The target is the cupin type-2 domain-containing protein from Vallitalea guaymasensis.

Target sequence: MHMILPEGEALPEHYSNSNVYMTVVKGKLTIALDGEPTREYACGTLLKIPYQTKMNVVNRHAETLELIVVKAPAPKAQF

Starting antibody Fv, with heavy chain (HC) and light chain (LC) each numbered sequentially: VH: EVQLVESGGGLVQPGGSLRLSCAASGFTSNNSTMHWVRQAPGKGLEWVAGIFPFWDMTYYADSVKGRFTISADTSKNTAYLQMNSLRAEDTAVYYCARVRFLLHGLRTYWGQGTLVTVSS VL: DIQMTQSPSSLSASVGDRVTITCRASQFVSSRSLAWYQQKPGKAPKLLIYGASILDSGVPSRFSGSGSGTDFTLTISSLQPEDFATYYCQQEDGVLWTFGQGTKVEIK

The two are predicted to dock like this:
Amino acid sequence: MHMILPEGEALPEHYSNSNVYMTVVKGKLTIALDGEPTREYACGTLLKIPYQTKMNVVNRHAETLELIVVKAPAPKAQF
Amino acid sequence: EVQLVESGGGLVQPGGSLRLSCAASGFTSNNSTMHWVRQAPGKGLEWVAGIFPFWDMTYYADSVKGRFTISADTSKNTAYLQMNSLRAEDTAVYYCARVRFLLHGLRTYWGQGTLVTVSS
Amino acid sequence: DIQMTQSPSSLSASVGDRVTITCRASQFVSSRSLAWYQQKPGKAPKLLIYGASILDSGVPSRFSGSGSGTDFTLTISSLQPEDFATYYCQQEDGVLWTFGQGTKVEIK
């Protein structure tokens, strides 16, 4: 999935409903996880975000932020 | 410019079904949520359903759970509301709304509304 | 669910009056998620204020928003004839929305 965030745009604050893998393919990602301090990641970074992690994502920079996002089921016993 | 256009409203008998559409233009990002809000004659605004298509997340008001389904076709920049098992109390003008999420707040954009009348 | 209660439900005021409308949430609401709308008969809601205090583009400066937590206020500093409308507060929690019941402003 390809996410595109122009300068100053954000995602809704939400909990991941799966394991999430984010690759920064353009720009800089500004993200906070589970109320931890905001961190910034450059192009070429891969983030692993566990199931049920609260996330806040924004682009604070002039260059458009582009992410490739992959959702994967949490490893757990299935019936 | 951002424009939202609802369609699909009309007169339907109780127990019937309708499908509403909300076509959007002027959006350049895929980070928005889409919502349906209704207003019965002489009444206030009531949120009905919301979808975040990127995350495949859907939410419904208790009054419509199990009867209404929100969906989106992001390639067409369009949201839908499938309304089944309609009741007289579902009679309302149905607005669609779309959200831009910004650093300091949430800007919303609204359509003109489409009238749904549920009557025998 | 978060409930939003507006006060008053209706009011009458004269052109030039200062008008204050309050919105109380049943639990904490992030200011980022709080908005105010104006609606005139037969029209869609119009966004006035988002982020509790930020005026939307083209909204006259006589409108202002304030508050945080559970108590929020919309103020019209000098009521004009075109301000005759119903006003709603609204909050977002995730993708869930809740509106206040509305405040009808009538001009004498």

All structures and binding outcomes here come from computational prediction rather than measurement.

The first candidate, HC F54W, is computed to be neutral. In CDR-H2, the original phenylalanine lies against target M1, H2, M3 and V69. Tryptophan keeps the first three and leaves V69, while HC T33 picks up target P12. The larger ring offers no net advantage, so the starting design remains the incumbent.

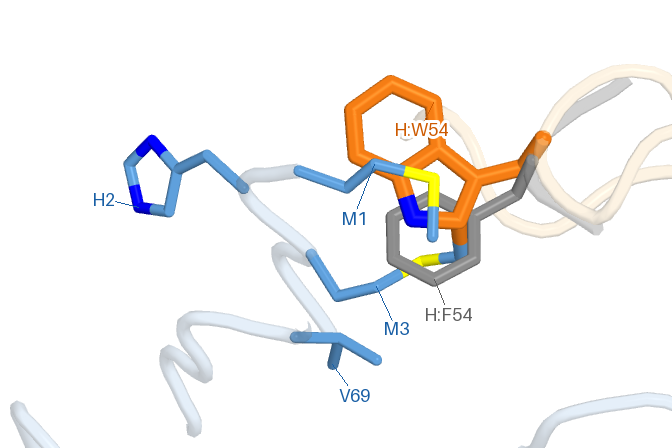
HC F54W beside target M1, H2, M3 and V69, with the old side chain gray, the new one orange and target residues blue. Dashes in these pictures mark polar contacts in a single prediction; the text counts only contacts that most of the models share.

HC F54Y likewise makes no appreciable difference to the prediction. Tyrosine retains only target M1, and neighboring HC W55 loses its hydrogen bond to target H14. That so much can go without a penalty suggests these particular contacts contribute little.

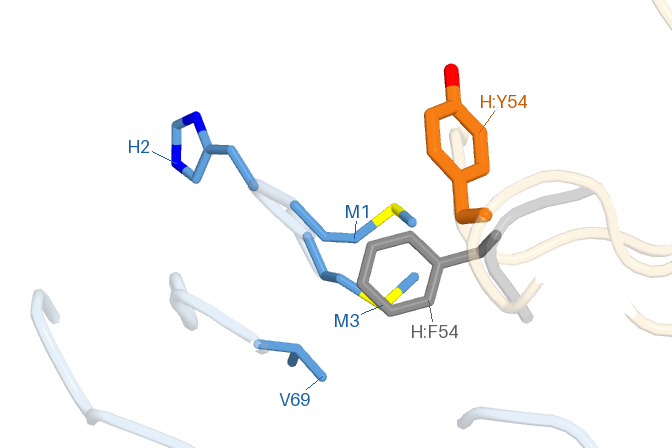
HC F54Y with target M1, H2, M3 and V69.

HC R100N + LC G94A is computed to be strongly unfavorable. In the incumbent, HC R100 of CDR-H3 forms a salt bridge with target E9, and LC G94 of CDR-L3 just grazes target E13. The candidate has no reliable docked arrangement from which to read new contacts. Removing the positive charge could be responsible, as could restricting a flexible glycine, and the pair does not separate the two.

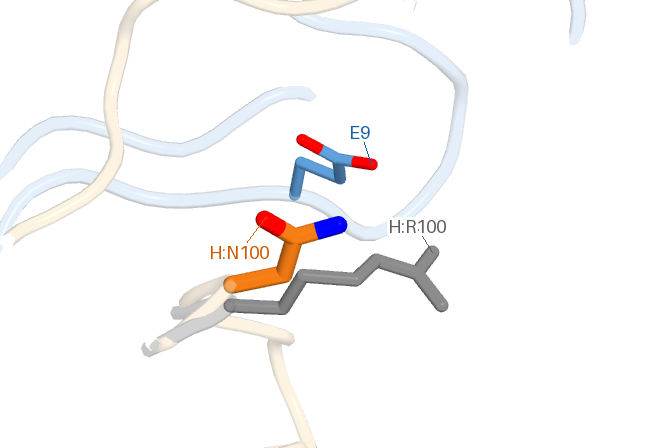
HC R100N near target E9.

HC N31Y + LC W97L is computed to be favorable and becomes the incumbent. In CDR-H1, the asparagine touches target M3 and L5 and hydrogen-bonds to the A10 backbone. Tyrosine spreads across target M3, I4, L5 and L11 and bonds to the I4 backbone instead, a natural fit for a nonpolar strand with an accessible peptide group. LC 97 has no persistent target contact as either residue.

The surroundings adjust too. HC T33 meets target P12, and LC D93 gains a salt bridge to target K54, though it also approaches the like-charged E13. Hydrogen bonds from HC N30 to target H2 and from HC W55 to target H14 disappear, as does the contact between HC F54 and target V69. The tyrosine is the more visible explanation, but an indirect contribution from the leucine cannot be excluded.

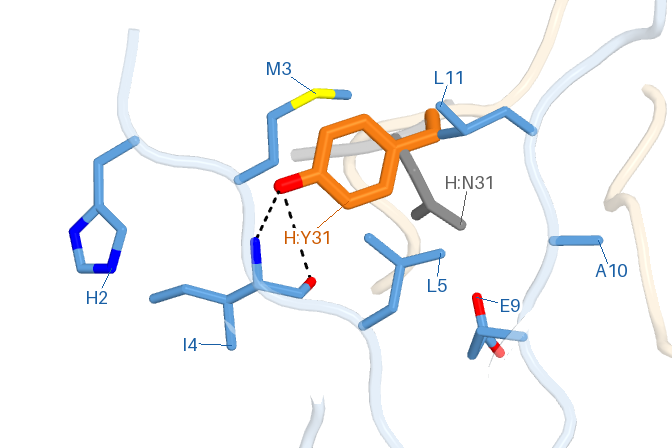
HC N31Y among target H2, M3, I4, L5, E9, A10 and L11.

With HC T33F, the computed effect is strongly unfavorable. This CDR-H1 position rests on target P12 as either threonine or phenylalanine, so the ring gains no new partner. Meanwhile LC D93 loses both its bridge to target K54 and its proximity to E13. I suspect the extra bulk disturbs how the two chains sit on the target.

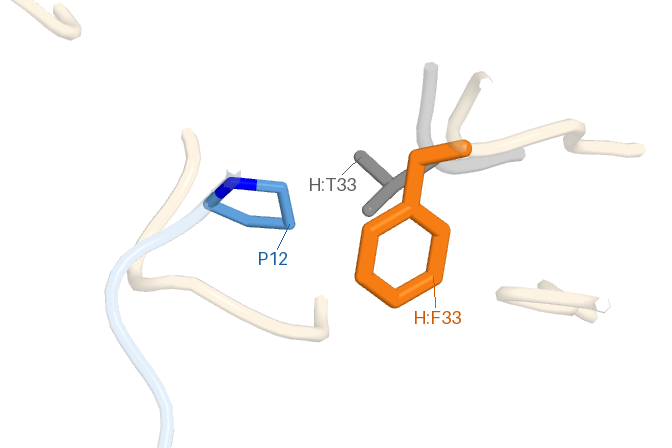
HC T33F against target P12.

HC F101Y is computed to be favorable, and the incumbent takes on this edit. Both CDR-H3 rings cover target A10, L11 and P12, and both residues make a main-chain hydrogen bond to the A10 backbone. The hydroxyl has no evident new partner, so the contacts leave the gain unexplained.

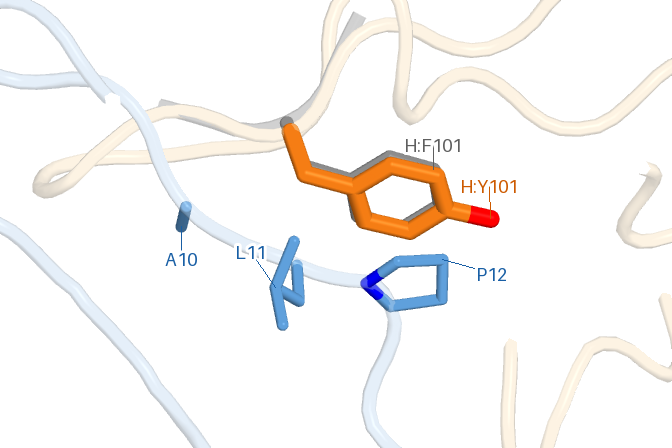
HC F101Y alongside target A10, L11 and P12.

Trimming that residue with HC Y101A is computed to be neutral. Alanine gives up target L11 and P12 but keeps its contact and backbone hydrogen bond with A10; elsewhere, HC W55 comes off target H14. The ring is evidently dispensable in the model, and the main-chain pairing may matter more. The incumbent keeps tyrosine.

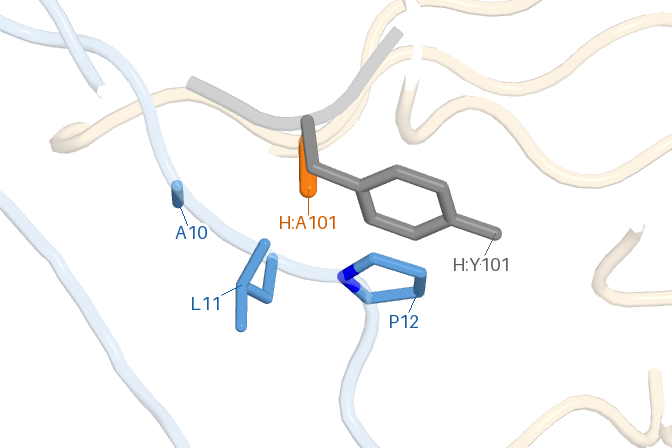
HC Y101A with target A10, L11 and P12.

HC Y31F comes out as unfavorable in the computation. Phenylalanine covers the same target M3, I4, L5 and L11 as tyrosine but cannot make the hydrogen bond to the I4 backbone. Since only the hydroxyl is removed, this is good evidence that the polar anchor adds something beyond ring packing.

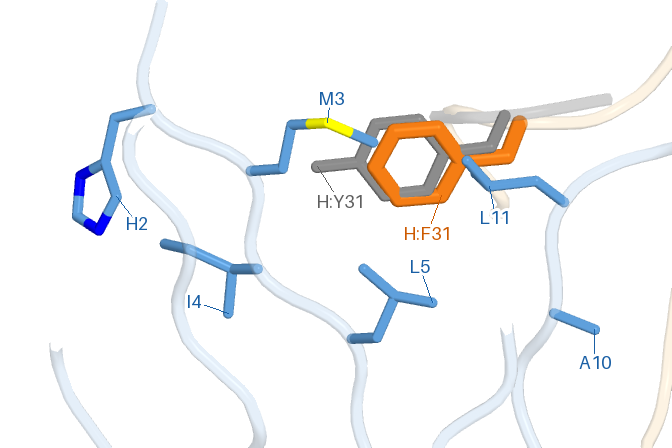
HC Y31F among target H2, M3, I4, L5, A10 and L11.

The candidate HC T33N is computed to be strongly unfavorable. Asparagine scarcely reaches target P12, where threonine sits snugly, and the binding pose moves. HC Y31 slides toward target M1, losing I4, L5 and its hydrogen bond, while new bonds from HC N30 to the target H2 and I4 backbones fail to compensate. Taken with the phenylalanine result, this suggests that threonine's compact, branched shape helps hold the loop in register.

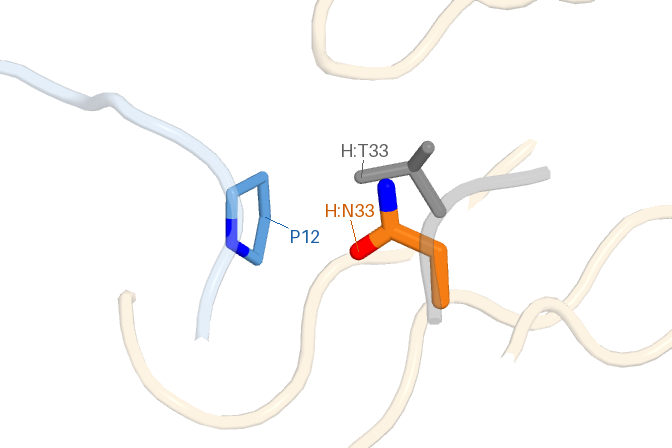
HC T33N near target P12.

For HC W55L, the prediction is essentially unchanged. The incumbent's CDR-H2 tryptophan spans target M1, M3, H14, V69 and K71, whereas leucine reaches only M1 and H14. A smaller hydrophobic side chain seems sufficient, although it gives no reason to replace the incumbent.

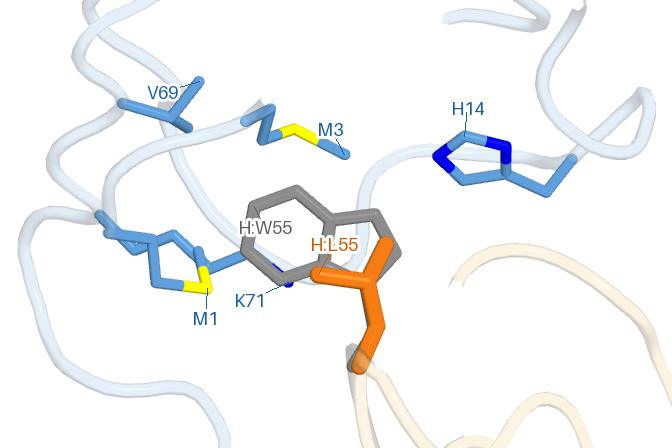
HC W55L with target M1, M3, H14, V69 and K71.

Together, HC Y31W + HC R100N are computed to be unfavorable. Tryptophan preserves the hydrogen bond to the target I4 backbone and the packing on M3, L5 and L11, but no longer packs against I4. Asparagine at HC 100 finds no lasting partner, so the salt bridge to target E9 goes, and the one between LC D93 and target K54 goes too. The lost charge pairs are a plausible cause, but the tryptophan may share the cost.

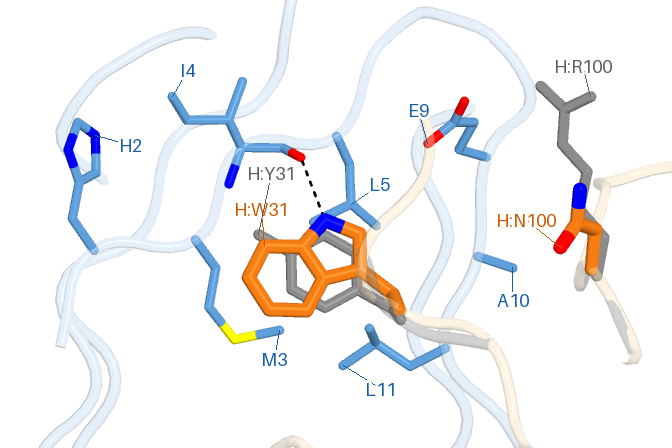
HC Y31W + HC R100N with target H2, M3, I4, L5, E9, A10 and L11.

HC F52L is also computed to be unfavorable. Leucine keeps this CDR-H2 position's contact with target P12 and adds H14, while HC F54 gains target L11 and P12. More contacts therefore need not mean a better design. Aromatic faces stack well on proline rings, and leucine may be a poor substitute for that interaction.

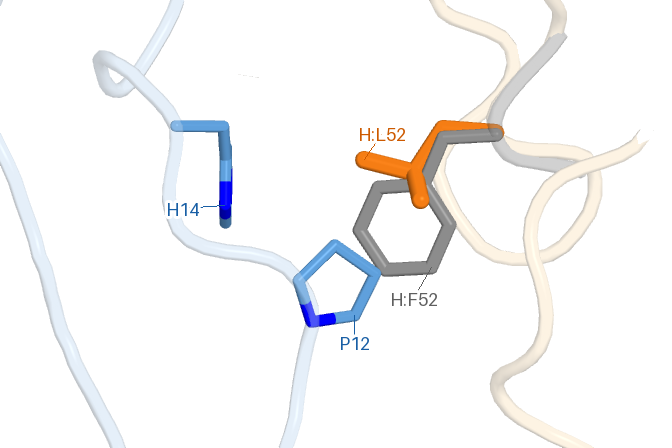
HC F52L beside target P12 and H14.

The computed effect of HC L103N is neutral. Like the leucine it replaces in CDR-H3, asparagine touches target G8, V58 and R60 and pairs its main chain with the G8 backbone. HC W55 loses target H14 without apparent cost. Tolerance of a similarly sized polar residue suggests that backbone placement counts for more here than hydrophobicity.

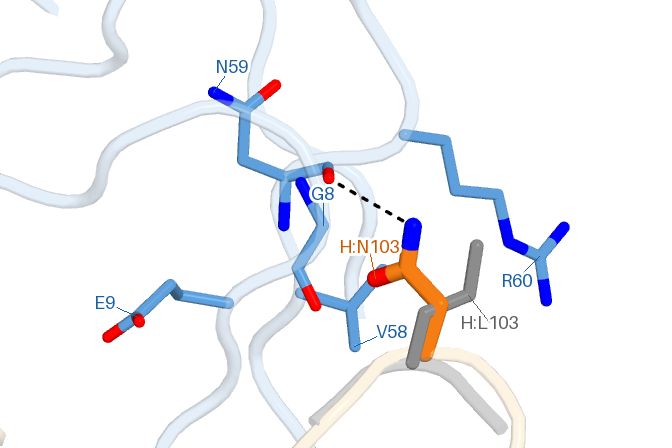
HC L103N with target G8, E9, V58, N59 and R60.

HC Y101W + LC V95R is computed to be strongly unfavorable. Tryptophan keeps all the tyrosine's interactions with target A10, L11 and P12 and extends to E13. In CDR-L3, valine brushes target P12, E13 and H14, but arginine makes no stable contact, despite the nearby glutamate. LC D93 also moves away from target K54 and E13. Two enlarged side chains may crowd this loop, though neither edit can be blamed individually.

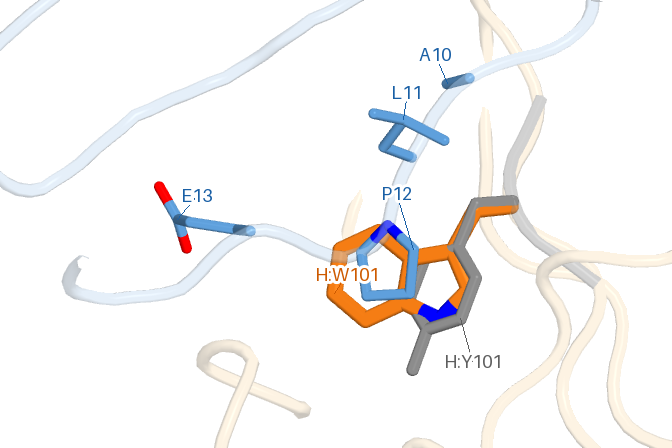
HC Y101W against target A10, L11, P12 and E13.

For HC W55H, the computed result is unfavorable. Histidine retains target M1, H14 and K71 and even hydrogen-bonds to K71, but gives up M3 and V69, and the bridge from LC D93 to target K54 is lost. Leucine also gives up M3 and V69 without penalty, so reduced coverage alone is not the explanation. More likely, a polar ring suits this partly hydrophobic patch poorly.

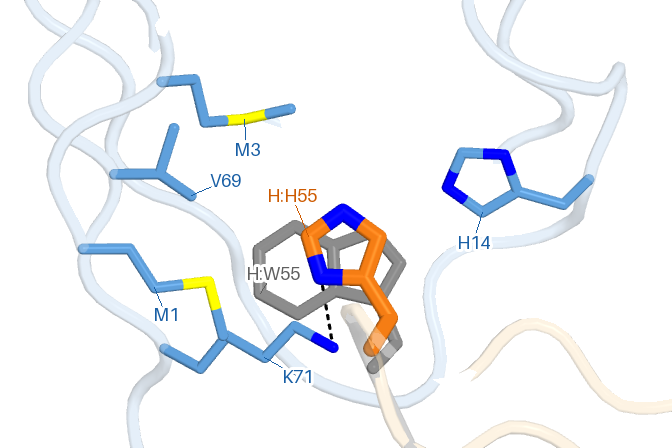
HC W55H with target M1, M3, H14, V69 and K71.

HC R100M + HC Y101F is computed to be strongly unfavorable. Methionine is long like arginine but uncharged, and it loses target E9 without finding another steady contact. Phenylalanine preserves the interactions with target A10, L11 and P12, while HC M57 leaves target N17. Reverting HC 101 undoes an earlier gain, but the size of the drop suggests that losing the salt bridge adds to the damage.

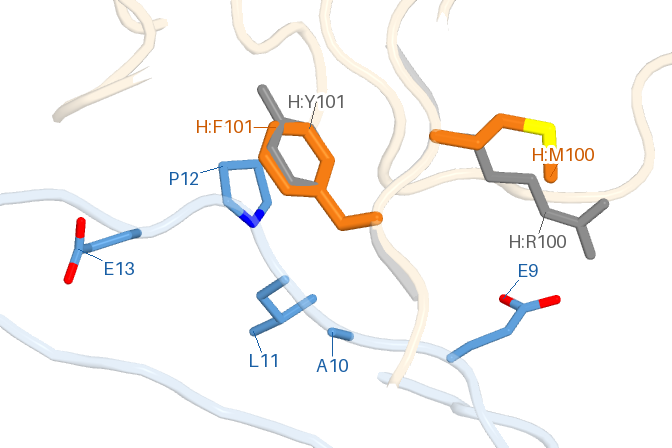
HC R100M + HC Y101F with target E9, A10, L11, P12 and E13.

HC L102Y leaves the computed outcome about where it was. This CDR-H3 leucine only skims target G8, E9 and A10, and tyrosine skims just G8 and A10; HC W55 again loses target H14. The side chain appears too peripheral for a ring to gain much.

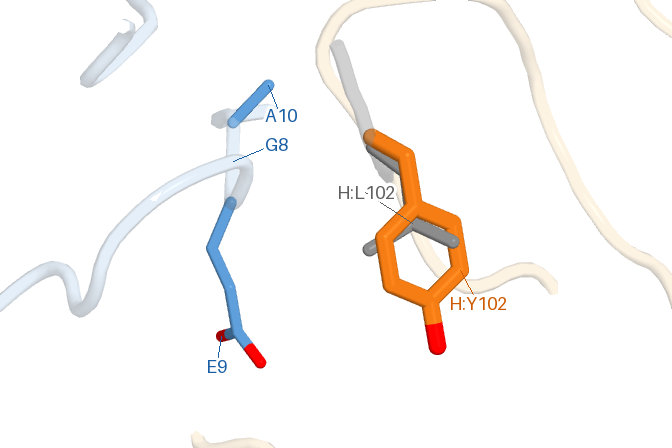
HC L102Y near target G8, E9 and A10.

HC F54Y + HC Y101S is computed to be neutral as well. At HC 54, tyrosine keeps target M1 and M3 and adds a hydrogen bond to the H2 backbone. Serine at HC 101 releases target L11 and P12 but holds its contact and main-chain bond with A10. The two effects could cancel, although the earlier neutral results for HC F54Y and HC Y101A suggest that both are simply tolerated.

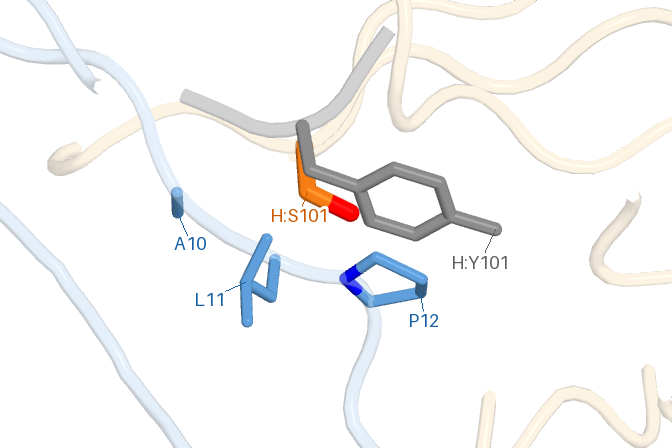
HC Y101S with target A10, L11 and P12.

The best design overall is thus the incumbent carrying HC N31Y + HC F101Y + LC W97L. It is computed to be much more favorable than the start, with a confidently predicted interface.

Its sequence is: VH: EVQLVESGGGLVQPGGSLRLSCAASGFTSNYSTMHWVRQAPGKGLEWVAGIFPFWDMTYYADSVKGRFTISADTSKNTAYLQMNSLRAEDTAVYYCARVRYLLHGLRTYWGQGTLVTVSS VL: DIQMTQSPSSLSASVGDRVTITCRASQFVSSRSLAWYQQKPGKAPKLLIYGASILDSGVPSRFSGSGSGTDFTLTISSLQPEDFATYYCQQEDGVLLTFGQGTKVEIK

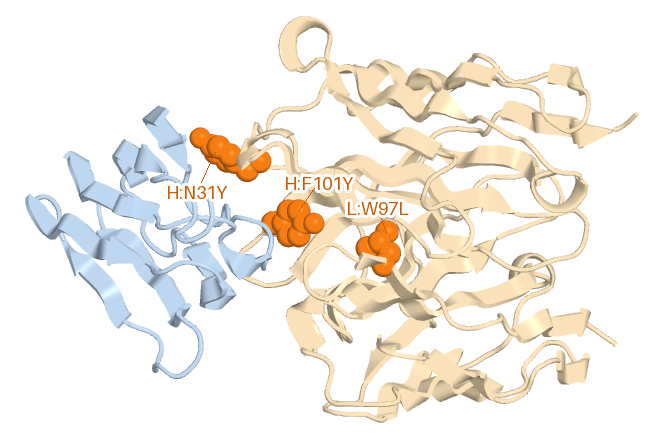
The whole final complex, with the target pale blue, the binder pale orange and side chains that differ from the start as orange spheres.

The predictions favor a binder that grips the target's N-terminal strand and the loop following it. At HC 31 they favor tyrosine, whose ring covers target M3, I4, L5 and L11 while its hydroxyl bonds to the I4 backbone. Around target P12 they favor a compact threonine at HC 33 and an aromatic ring at HC 52. Arginine at HC 100, opposite target E9, looks worth keeping, though it is only ever replaced alongside another edit. The bridge from LC D93 to target K54 also looks useful, on the indirect evidence that several unfavorable candidates lose it.

HC 101 and HC 103 pair with the target backbone at A10 and G8 and allow more varied side chains, although tyrosine outperforms phenylalanine at HC 101. HC 55 does best with a hydrophobic residue, tryptophan or leucine, while HC 54 and HC 102 tolerate the aromatic replacements tried. The predictions argue against a bulky ring or an amide at HC 33, leucine at HC 52, histidine at HC 55, removing the HC 31 hydroxyl, and enlarging HC 101 and LC 95 together.